How does a small helical protein grip a surface that is mostly greasy, with only scattered charges? That was the problem posed by this site on bacterial signal peptidase I, where a largely nonpolar helix lay beside strands bearing aromatic side chains.

The target sequence: MNKAIREVLDWVIIIAIAFGASYALRHWVVQPYRIQMSSMETTVFPNDLVMVDKISYDFHQPRRGDVIIFWPPGVTTGDPYIKRVIGLPGETVEAKGGKIYVNGKAADEVYLHGYVMPDFSPTPVPQGQLFVMGDNRAVSLDSRSFGTIPTSSIIGRAMFAYWPLKHFVVLRAQTGLAQ

The starting design, a 94-residue minibinder: SLHLKLMKLTITIQQILGATFIFLLIHMFLEAPKHFLDTAENDPDYDVEENLAGLKILLGIVIKHITVFLTTMRGKDEAYDREEERERARERNQ

Predicted structure:
């Protein structure tokens, strides 16, 4: 068999395996998502493409400030929501004096760009649940309205927005608590 | 020999991993031309020139990664062929 023909056949096999592996990874591990809602402006805009990590929460718990994709309570159809994790299990979240407090400690929410939070009553976060809010606080329908969400409703963690390139942003956990 | 078999296995694994990464990279960016086509005529605030420049950058990144991968893997294949010939030469000198 000609050496050139053998090399072509070897590469065909390698490409087929790589395509299958890529498909499996996209199906179970990472997936691009087109954002439909304005609840995370000005962090992420409608029609932005966001890369979503679908597997890391199988190995560790959600962290404060993570941006997540999830099904809101009682909903399994339509478009899932994108929000930021503010309260972790066992914590109490409230808004007073224009700021969010978690267990009595003020949160430094740089992604709000100085937005003054309207007050809301202390809300305890049960075990296995999260308190979530959109970065577009005036517009977002979130845990202030529908309460805490179960961690089982999370589809994945939004890692970064990559398209349009003008809107590129790494979606880091940015909610610090005052000492 | 065992040395050559391990060397070939390592090269094959690197080929699969590199090609897998390239397919992931292509898929990650496939939505960008689609976004451009869906948005350019329907949004008067959409900056066509800026986003077209962005698509050229993405295409350049993909082409660069493919080129580097193919060049690197060809070099490793050539190194394997040289080591194979070196071993045959040793066997002839016994």
């Amino acid at each position: 068999m000609n050496k050139a023909i053998r090399e072509v056949l070897d590469w065909v096999i390698i490409i087929a395996i790589a395509f299958g592996a890529s498909y499996a990874l996209r199906h179970w591990v990472v997936q691009p998502y087109r954002i439909q809602m304005s609840s995370m402006e000005t962090t992420v805009f409608p029609n932005d493409l966001v890369m979503v990590d679908k597997i890391s929460y199988d190995f560790h718990q959600p962290r404060r400030g993570d941006v997540i994709i999830f099904w809101p309570p009682g909903v399994t159809t339509g478009d899932p929501y994108i929000k930021r994790v503010i309260g972790l299990p066992g914590e109490t979240v409230e808004a007073k004096g224009g700021k969010i407090y978690v267990n009595g400690k003020a949160a430094d929410e740089v992604y709000l760009h100085g937005y003054v939070m309207p007050d809301f009553s202390p809300t305890p976060v049960p075990q296995g649940q999260l308190f979530v809010m959109g970065d577009n606080r005036a517009v977002s329908l979130d845990s202030r309205s529908f309460g805490t969400i179960p961690t089982s409703s999370i589809i994945g963690r939004a890692m970064f927005a990559y398209w349009p390139l003008k809107h590129f942003v790494v979606l880091r956990a940015q909610t610090g608590l005052a000492q | 020999s065992l040395h050559l078999k391990l060397m070939k296995l390592t090269i094959t694994i690197q080929q699969i991993l590199g090609a897998t990464f390239i397919f992931l990279l292509i898929h990650m960016f496939l939505e960008a031309p689609k976004h451009f086509l869906d948005t350019a005529e329907n949004d008067p605030d959409y900056d066509v020139e800026e986003n077209l420049a962005g698509l050229k950058i993405l295409l350049g990144i993909v082409i660069k990664h493919i080129t580097v991968f193919l060049t690197t893997m060809r070099g490793k294949d050539e190194a394997y062929d040289r080591e194979e010939e070196r071993e045959r030469a040793r066997e002839r000198n016994q």

All structures and effects on binding described here came from computational prediction, not from experiments.

## Position 15

Changing the binder's glutamine 15 to leucine lowered predicted affinity. Both side chains, on the first helix, lay against the target's Trp11 and Ile14, so the greasier one found no new partner. Elsewhere, the losses included binder His27's hydrogen bond to target Arg26. The start remained the running best.

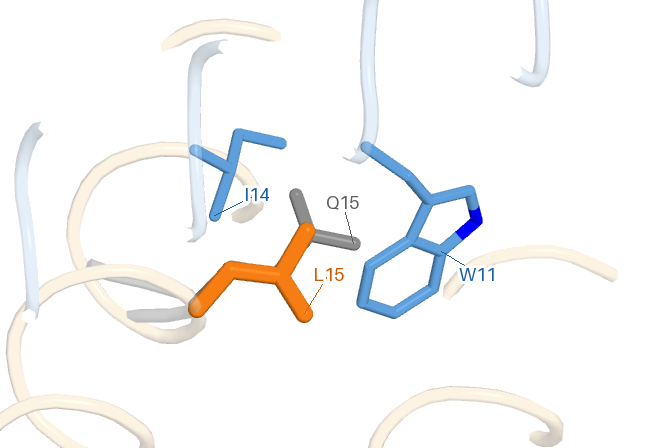
Glutamine 15 (gray) to leucine (orange), with target Trp11 and Ile14 in blue. In every panel, a dashed line is a polar contact in that particular model; the discussion ignores those that don't recur across predictions.

## Positions 29 and 50

The mutant combining phenylalanine 29 to asparagine with glutamate 50 to methionine scored below the start. Asn29 hardly reached target Tyr162, where the phenyl ring had rested, and neutral Met50, on the second helix, gave up a salt bridge to target Lys166. Either loss could have been responsible.

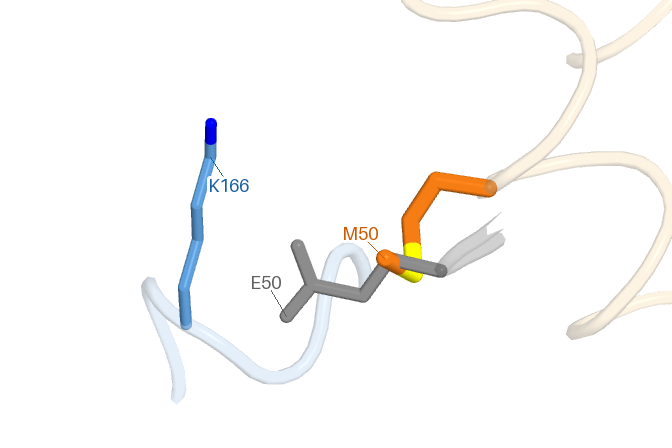
Glutamate 50 to methionine, with target Lys166.

## Position 23

With phenylalanine 23 to arginine, predicted affinity was far lower. The ring had sat among Ile15, Ala18, Phe19 and Ser22 on the target helix. That mostly nonpolar patch probably suited a charge poorly, though the mutant had no reliable bound structure to inspect.

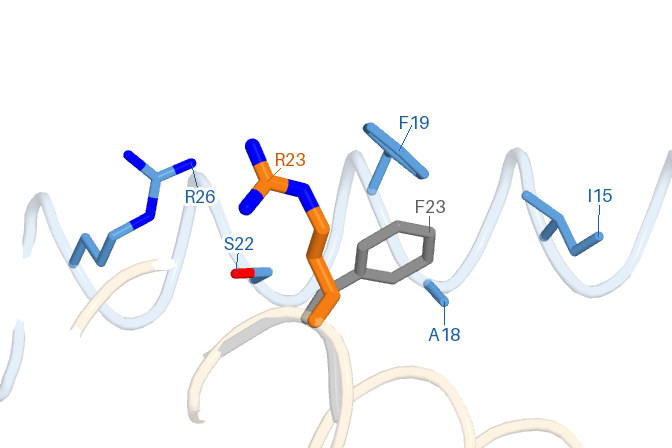
Phenylalanine 23 to arginine, with target Ile15, Ala18, Phe19, Ser22 and Arg26.

## Positions 20 and 23

Threonine 20 to methionine plus phenylalanine 23 to lysine scored far below the start. Thr20 had fitted against the target's small Ala18, Ala21 and Ser22. The mutant could not be placed with confidence, leaving bulk at 20 and charge at 23 as plausible causes.

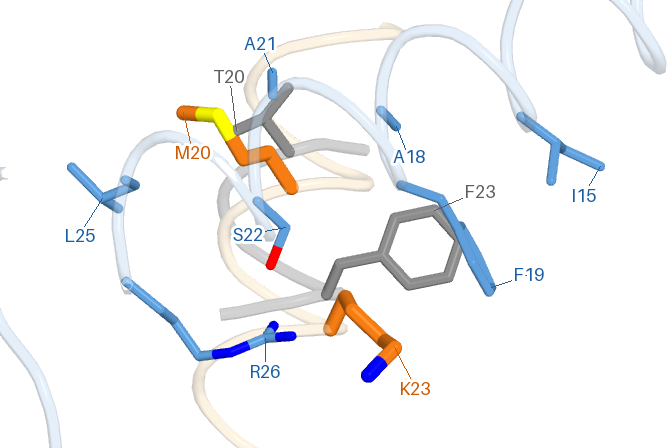
Threonine 20 to methionine and phenylalanine 23 to lysine, with target residues including Ala18, Phe19, Ala21 and Ser22.

## Positions 15 and 39

Together, glutamine 15 to lysine and threonine 39 to glutamine gave higher predicted affinity. Lys15 still leaned on target Trp11 and Ile14, as lysine's long carbon chain can do while its charge stays in water. Gln39 reached target Asn47, whereas threonine had lacked a steady partner. Other contacts shifted, and binder Met28 lost its backbone hydrogen bond to target Tyr162. Neither change could be credited alone, and both were carried forward in the new running best.

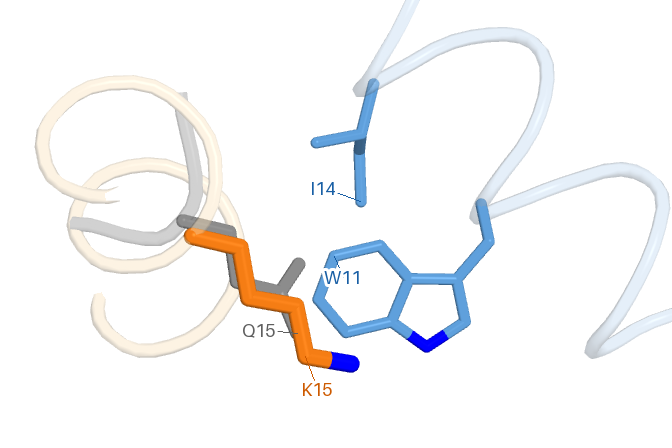
Glutamine 15 to lysine, with target Trp11 and Ile14.

## Position 38

Aspartate 38 to glutamate scored about level with the running best and was not kept. Both acids formed a salt bridge with target Arg34, so the extra carbon apparently mattered little.

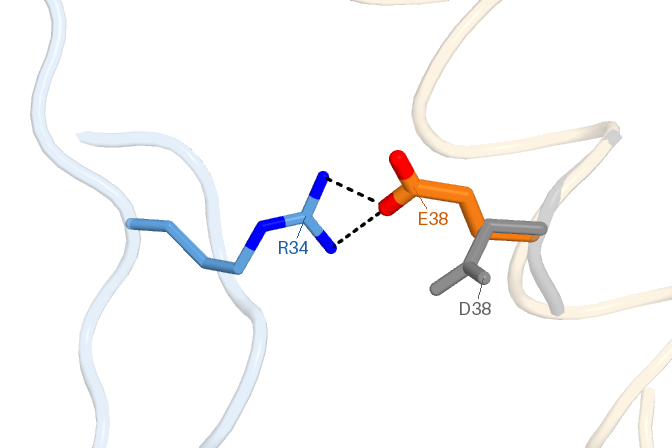
Aspartate 38 to glutamate, with target Arg34.

## Positions 15 and 51

The mutant with lysine 15 to phenylalanine and asparagine 51 to glutamate was expected to be a far weaker binder. Phe15 stayed against target Trp11 and Ile14, while position 51 traded contact with target Trp163 for a salt bridge to Lys166. Given the earlier leucine, position 15 may have preferred a polar tip, but the glutamate could also have done the damage.

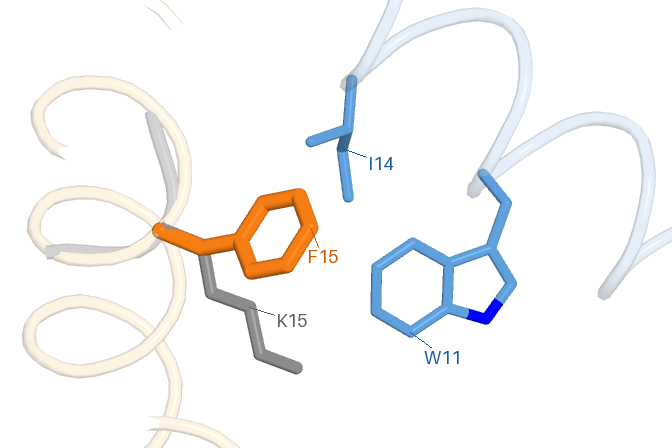
Lysine 15 to phenylalanine, with target Trp11 and Ile14.

## Positions 23 and 58

Phenylalanine 23 to serine with leucine 58 to valine left predicted affinity about the same. Serine replaced the ring's broad packing with a hydrogen bond to target Ser22, and valine, like leucine, touched target Trp163. Binder Met28 also regained its backbone hydrogen bond, and binder Phe29 settled against target Tyr162 and Trp163. These gains may have offset the missing ring. Neither change was retained.

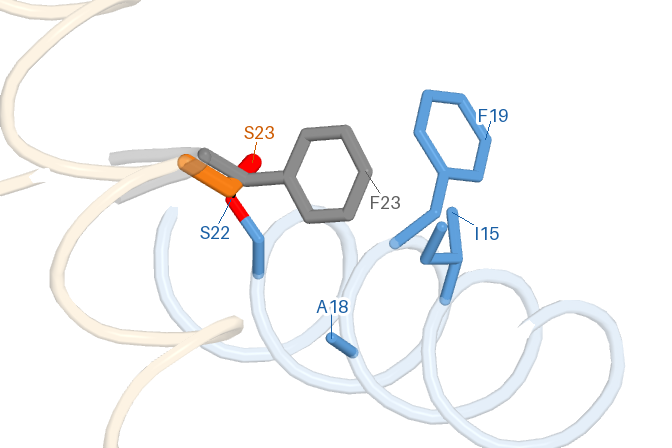
Phenylalanine 23 to serine, with target Ile15, Ala18, Phe19 and Ser22.

## Positions 20 and 58

Predicted affinity was far lower for threonine 20 to glutamate paired with leucine 58 to asparagine. No trustworthy complex emerged. An acid facing target Ala18 and Ala21 might have been costly, as might an amide where leucine had covered target Trp163.

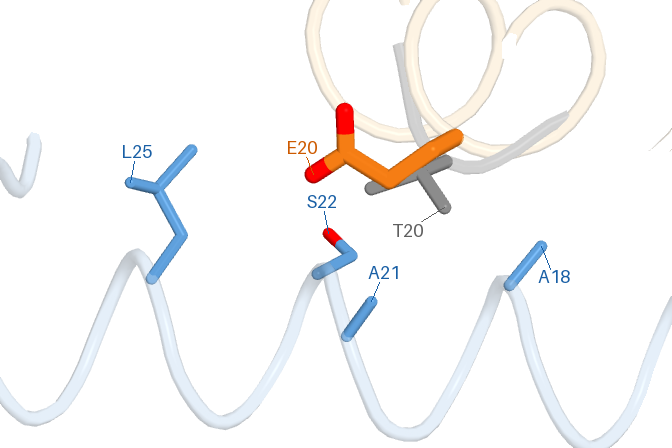
Threonine 20 to glutamate, with target Ala18, Ala21, Ser22 and Leu25.

## Position 33

Proline 33 to valine scored above the running best and was carried forward alongside Lys15 and Gln39. Neither proline nor valine made lasting contact with the target, but binder Met28 recovered its backbone hydrogen bond to target Tyr162. Proline cannot donate the backbone hydrogen bond on which a helix relies, so replacing it may have let the first helix sit more favorably.

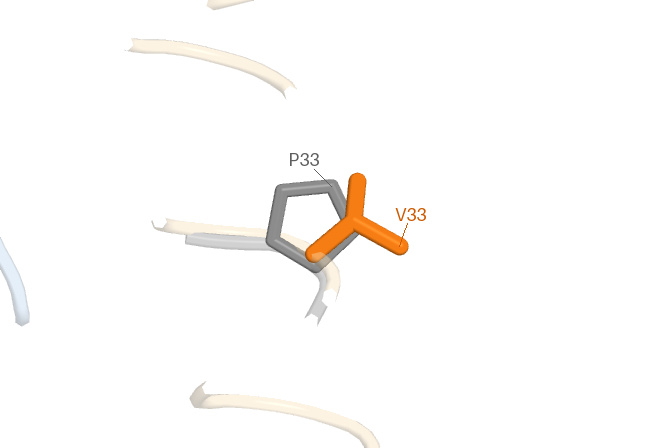
Proline 33 to valine, with no target residue near enough to show.

## Positions 20 and 46

A mutant carrying threonine 20 to tryptophan and tyrosine 46 to tryptophan scored far below the new running best. In the binder's loop, Trp46 met target Pro164, where tyrosine had only grazed Trp163. Trp20, however, merely brushed the target helix, and binder Leu24 lost contact with target Ser22 and Arg26. The large ring probably did not fit threonine's space, although that change was not tested alone.

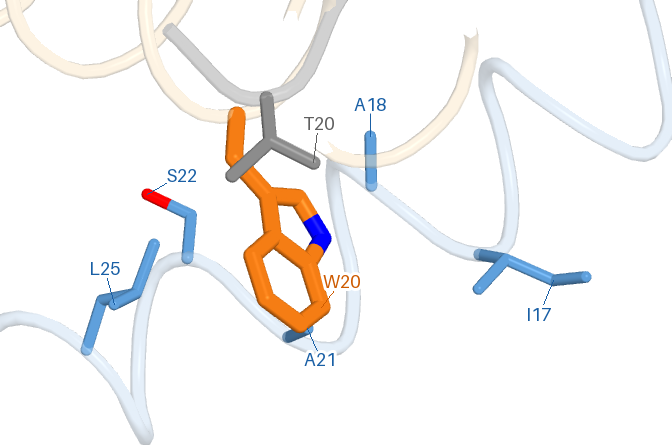
Threonine 20 to tryptophan, with target Ile17, Ala18, Ala21, Ser22 and Leu25.

## Positions 27 and 32

Histidine 27 to asparagine with alanine 32 to valine was expected to make a weaker binder. Asn27 kept histidine's contact with target Arg26 but not with Pro32. Val32 touched target Tyr162 as well as alanine's partner Trp163, yet binder Met28's backbone hydrogen bond disappeared. Shorter reach at 27 or crowding at 32 could have explained the drop.

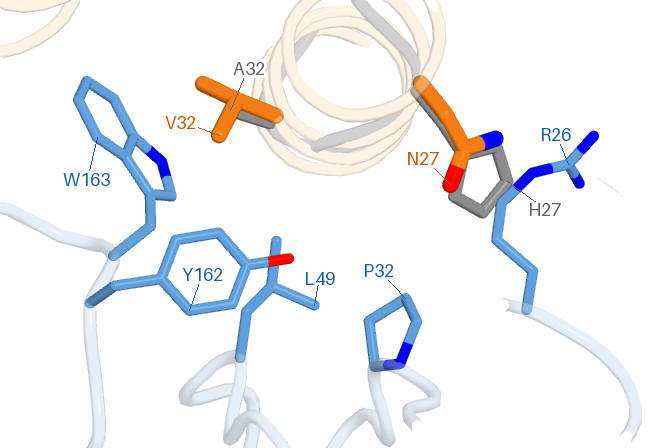
Histidine 27 to asparagine and alanine 32 to valine, with target Arg26, Pro32, Leu49, Tyr162 and Trp163.

## Position 38 again

Changing aspartate 38 to tryptophan made little difference to predicted affinity, and aspartate stayed. The salt bridge to target Arg34 gave way to glancing contact with Arg34 and Asn47, suggesting that this ion pair contributed little.

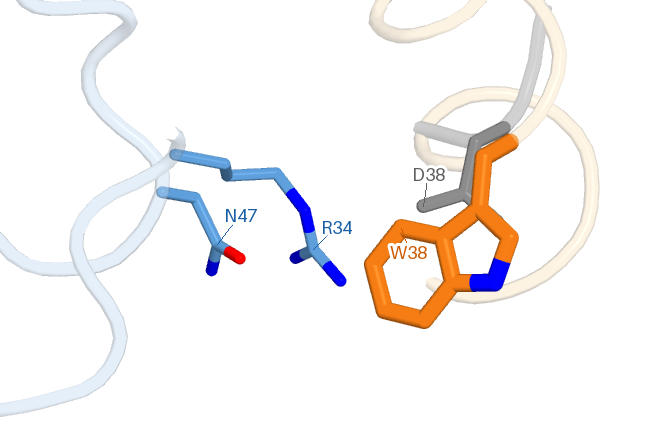
Aspartate 38 to tryptophan, with target Arg34 and Asn47.

## Position 23 again

Phenylalanine 23 to histidine scored below the running best. The smaller, more polar ring still met target Ala18, Phe19 and Ser22 but missed Ile15. It seemed to sacrifice nonpolar packing without gaining the hydrogen bond that serine had made.

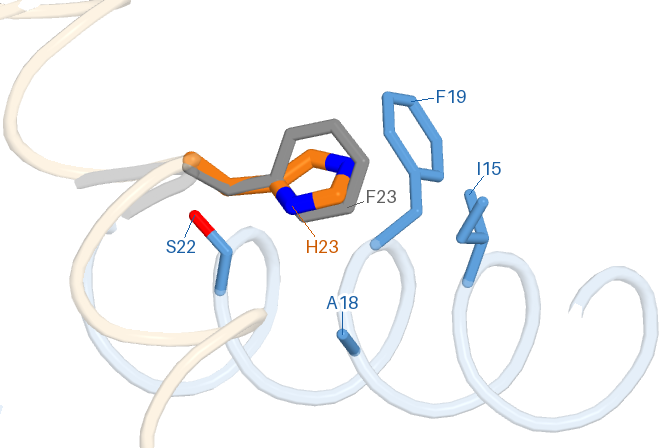
Phenylalanine 23 to histidine, with target Ile15, Ala18, Phe19 and Ser22.

## Positions 32 and 35

With alanine 32 to tryptophan and histidine 35 to glutamine, predicted affinity was far lower. His35 had hydrogen-bonded to the target's Asn47 backbone and to Trp163 while nestling against Leu49 and Pro164; glutamine touched only target Arg34. Trp32 added contact with target Leu49, but binder Met28 lost target Met51 and its bond to Tyr162. Both the dismantled histidine network and the added bulk were plausible causes.

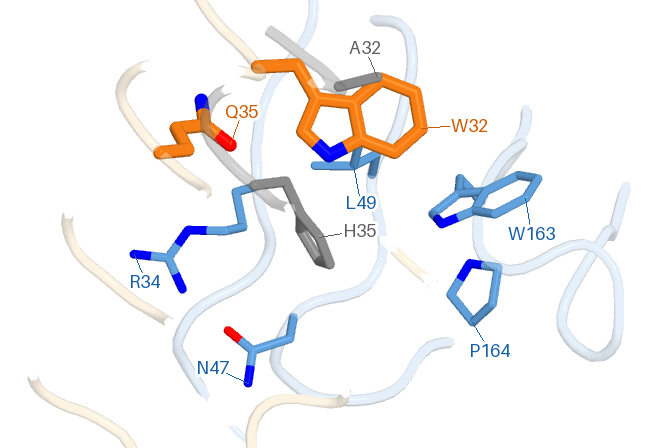
Alanine 32 to tryptophan and histidine 35 to glutamine, with target Arg34, Asn47, Leu49, Trp163 and Pro164.

## What the predictions favored

The best design overall scored far above the start and carried glutamine 15 to lysine, proline 33 to valine and threonine 39 to glutamine.

Its sequence: SLHLKLMKLTITIQKILGATFIFLLIHMFLEAVKHFLDQAENDPDYDVEENLAGLKILLGIVIKHITVFLTTMRGKDEAYDREEERERARERNQ

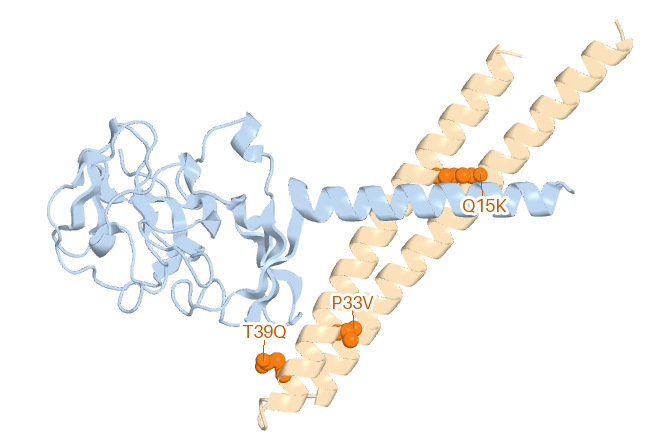
The final complex, with the target pale blue, the binder pale orange and side chains that differ from the start as orange spheres.

Along the target helix, the predictions favored a binder with lysine at 15, compact threonine at 20 and phenylalanine at 23, though serine at 23 was tolerated alongside valine at 58. Mutants with leucine or phenylalanine at 15, larger residues at 20, or histidine or a positive charge at 23 all scored lower, often with a second change present.

Toward the target's strands, the favored binder kept His27 against target Pro32, Met28 against target Tyr162, and small Ala32, hydrogen-bonding His35 and nonpolar Leu55 and Leu58 around target Trp163. The salt bridge from binder position 38 appeared dispensable. Overall, the predictions favored matching side chains to the available space, avoiding extra bulk at 20 and 32, and having valine rather than proline at 33, in the helix that carried most of the interface.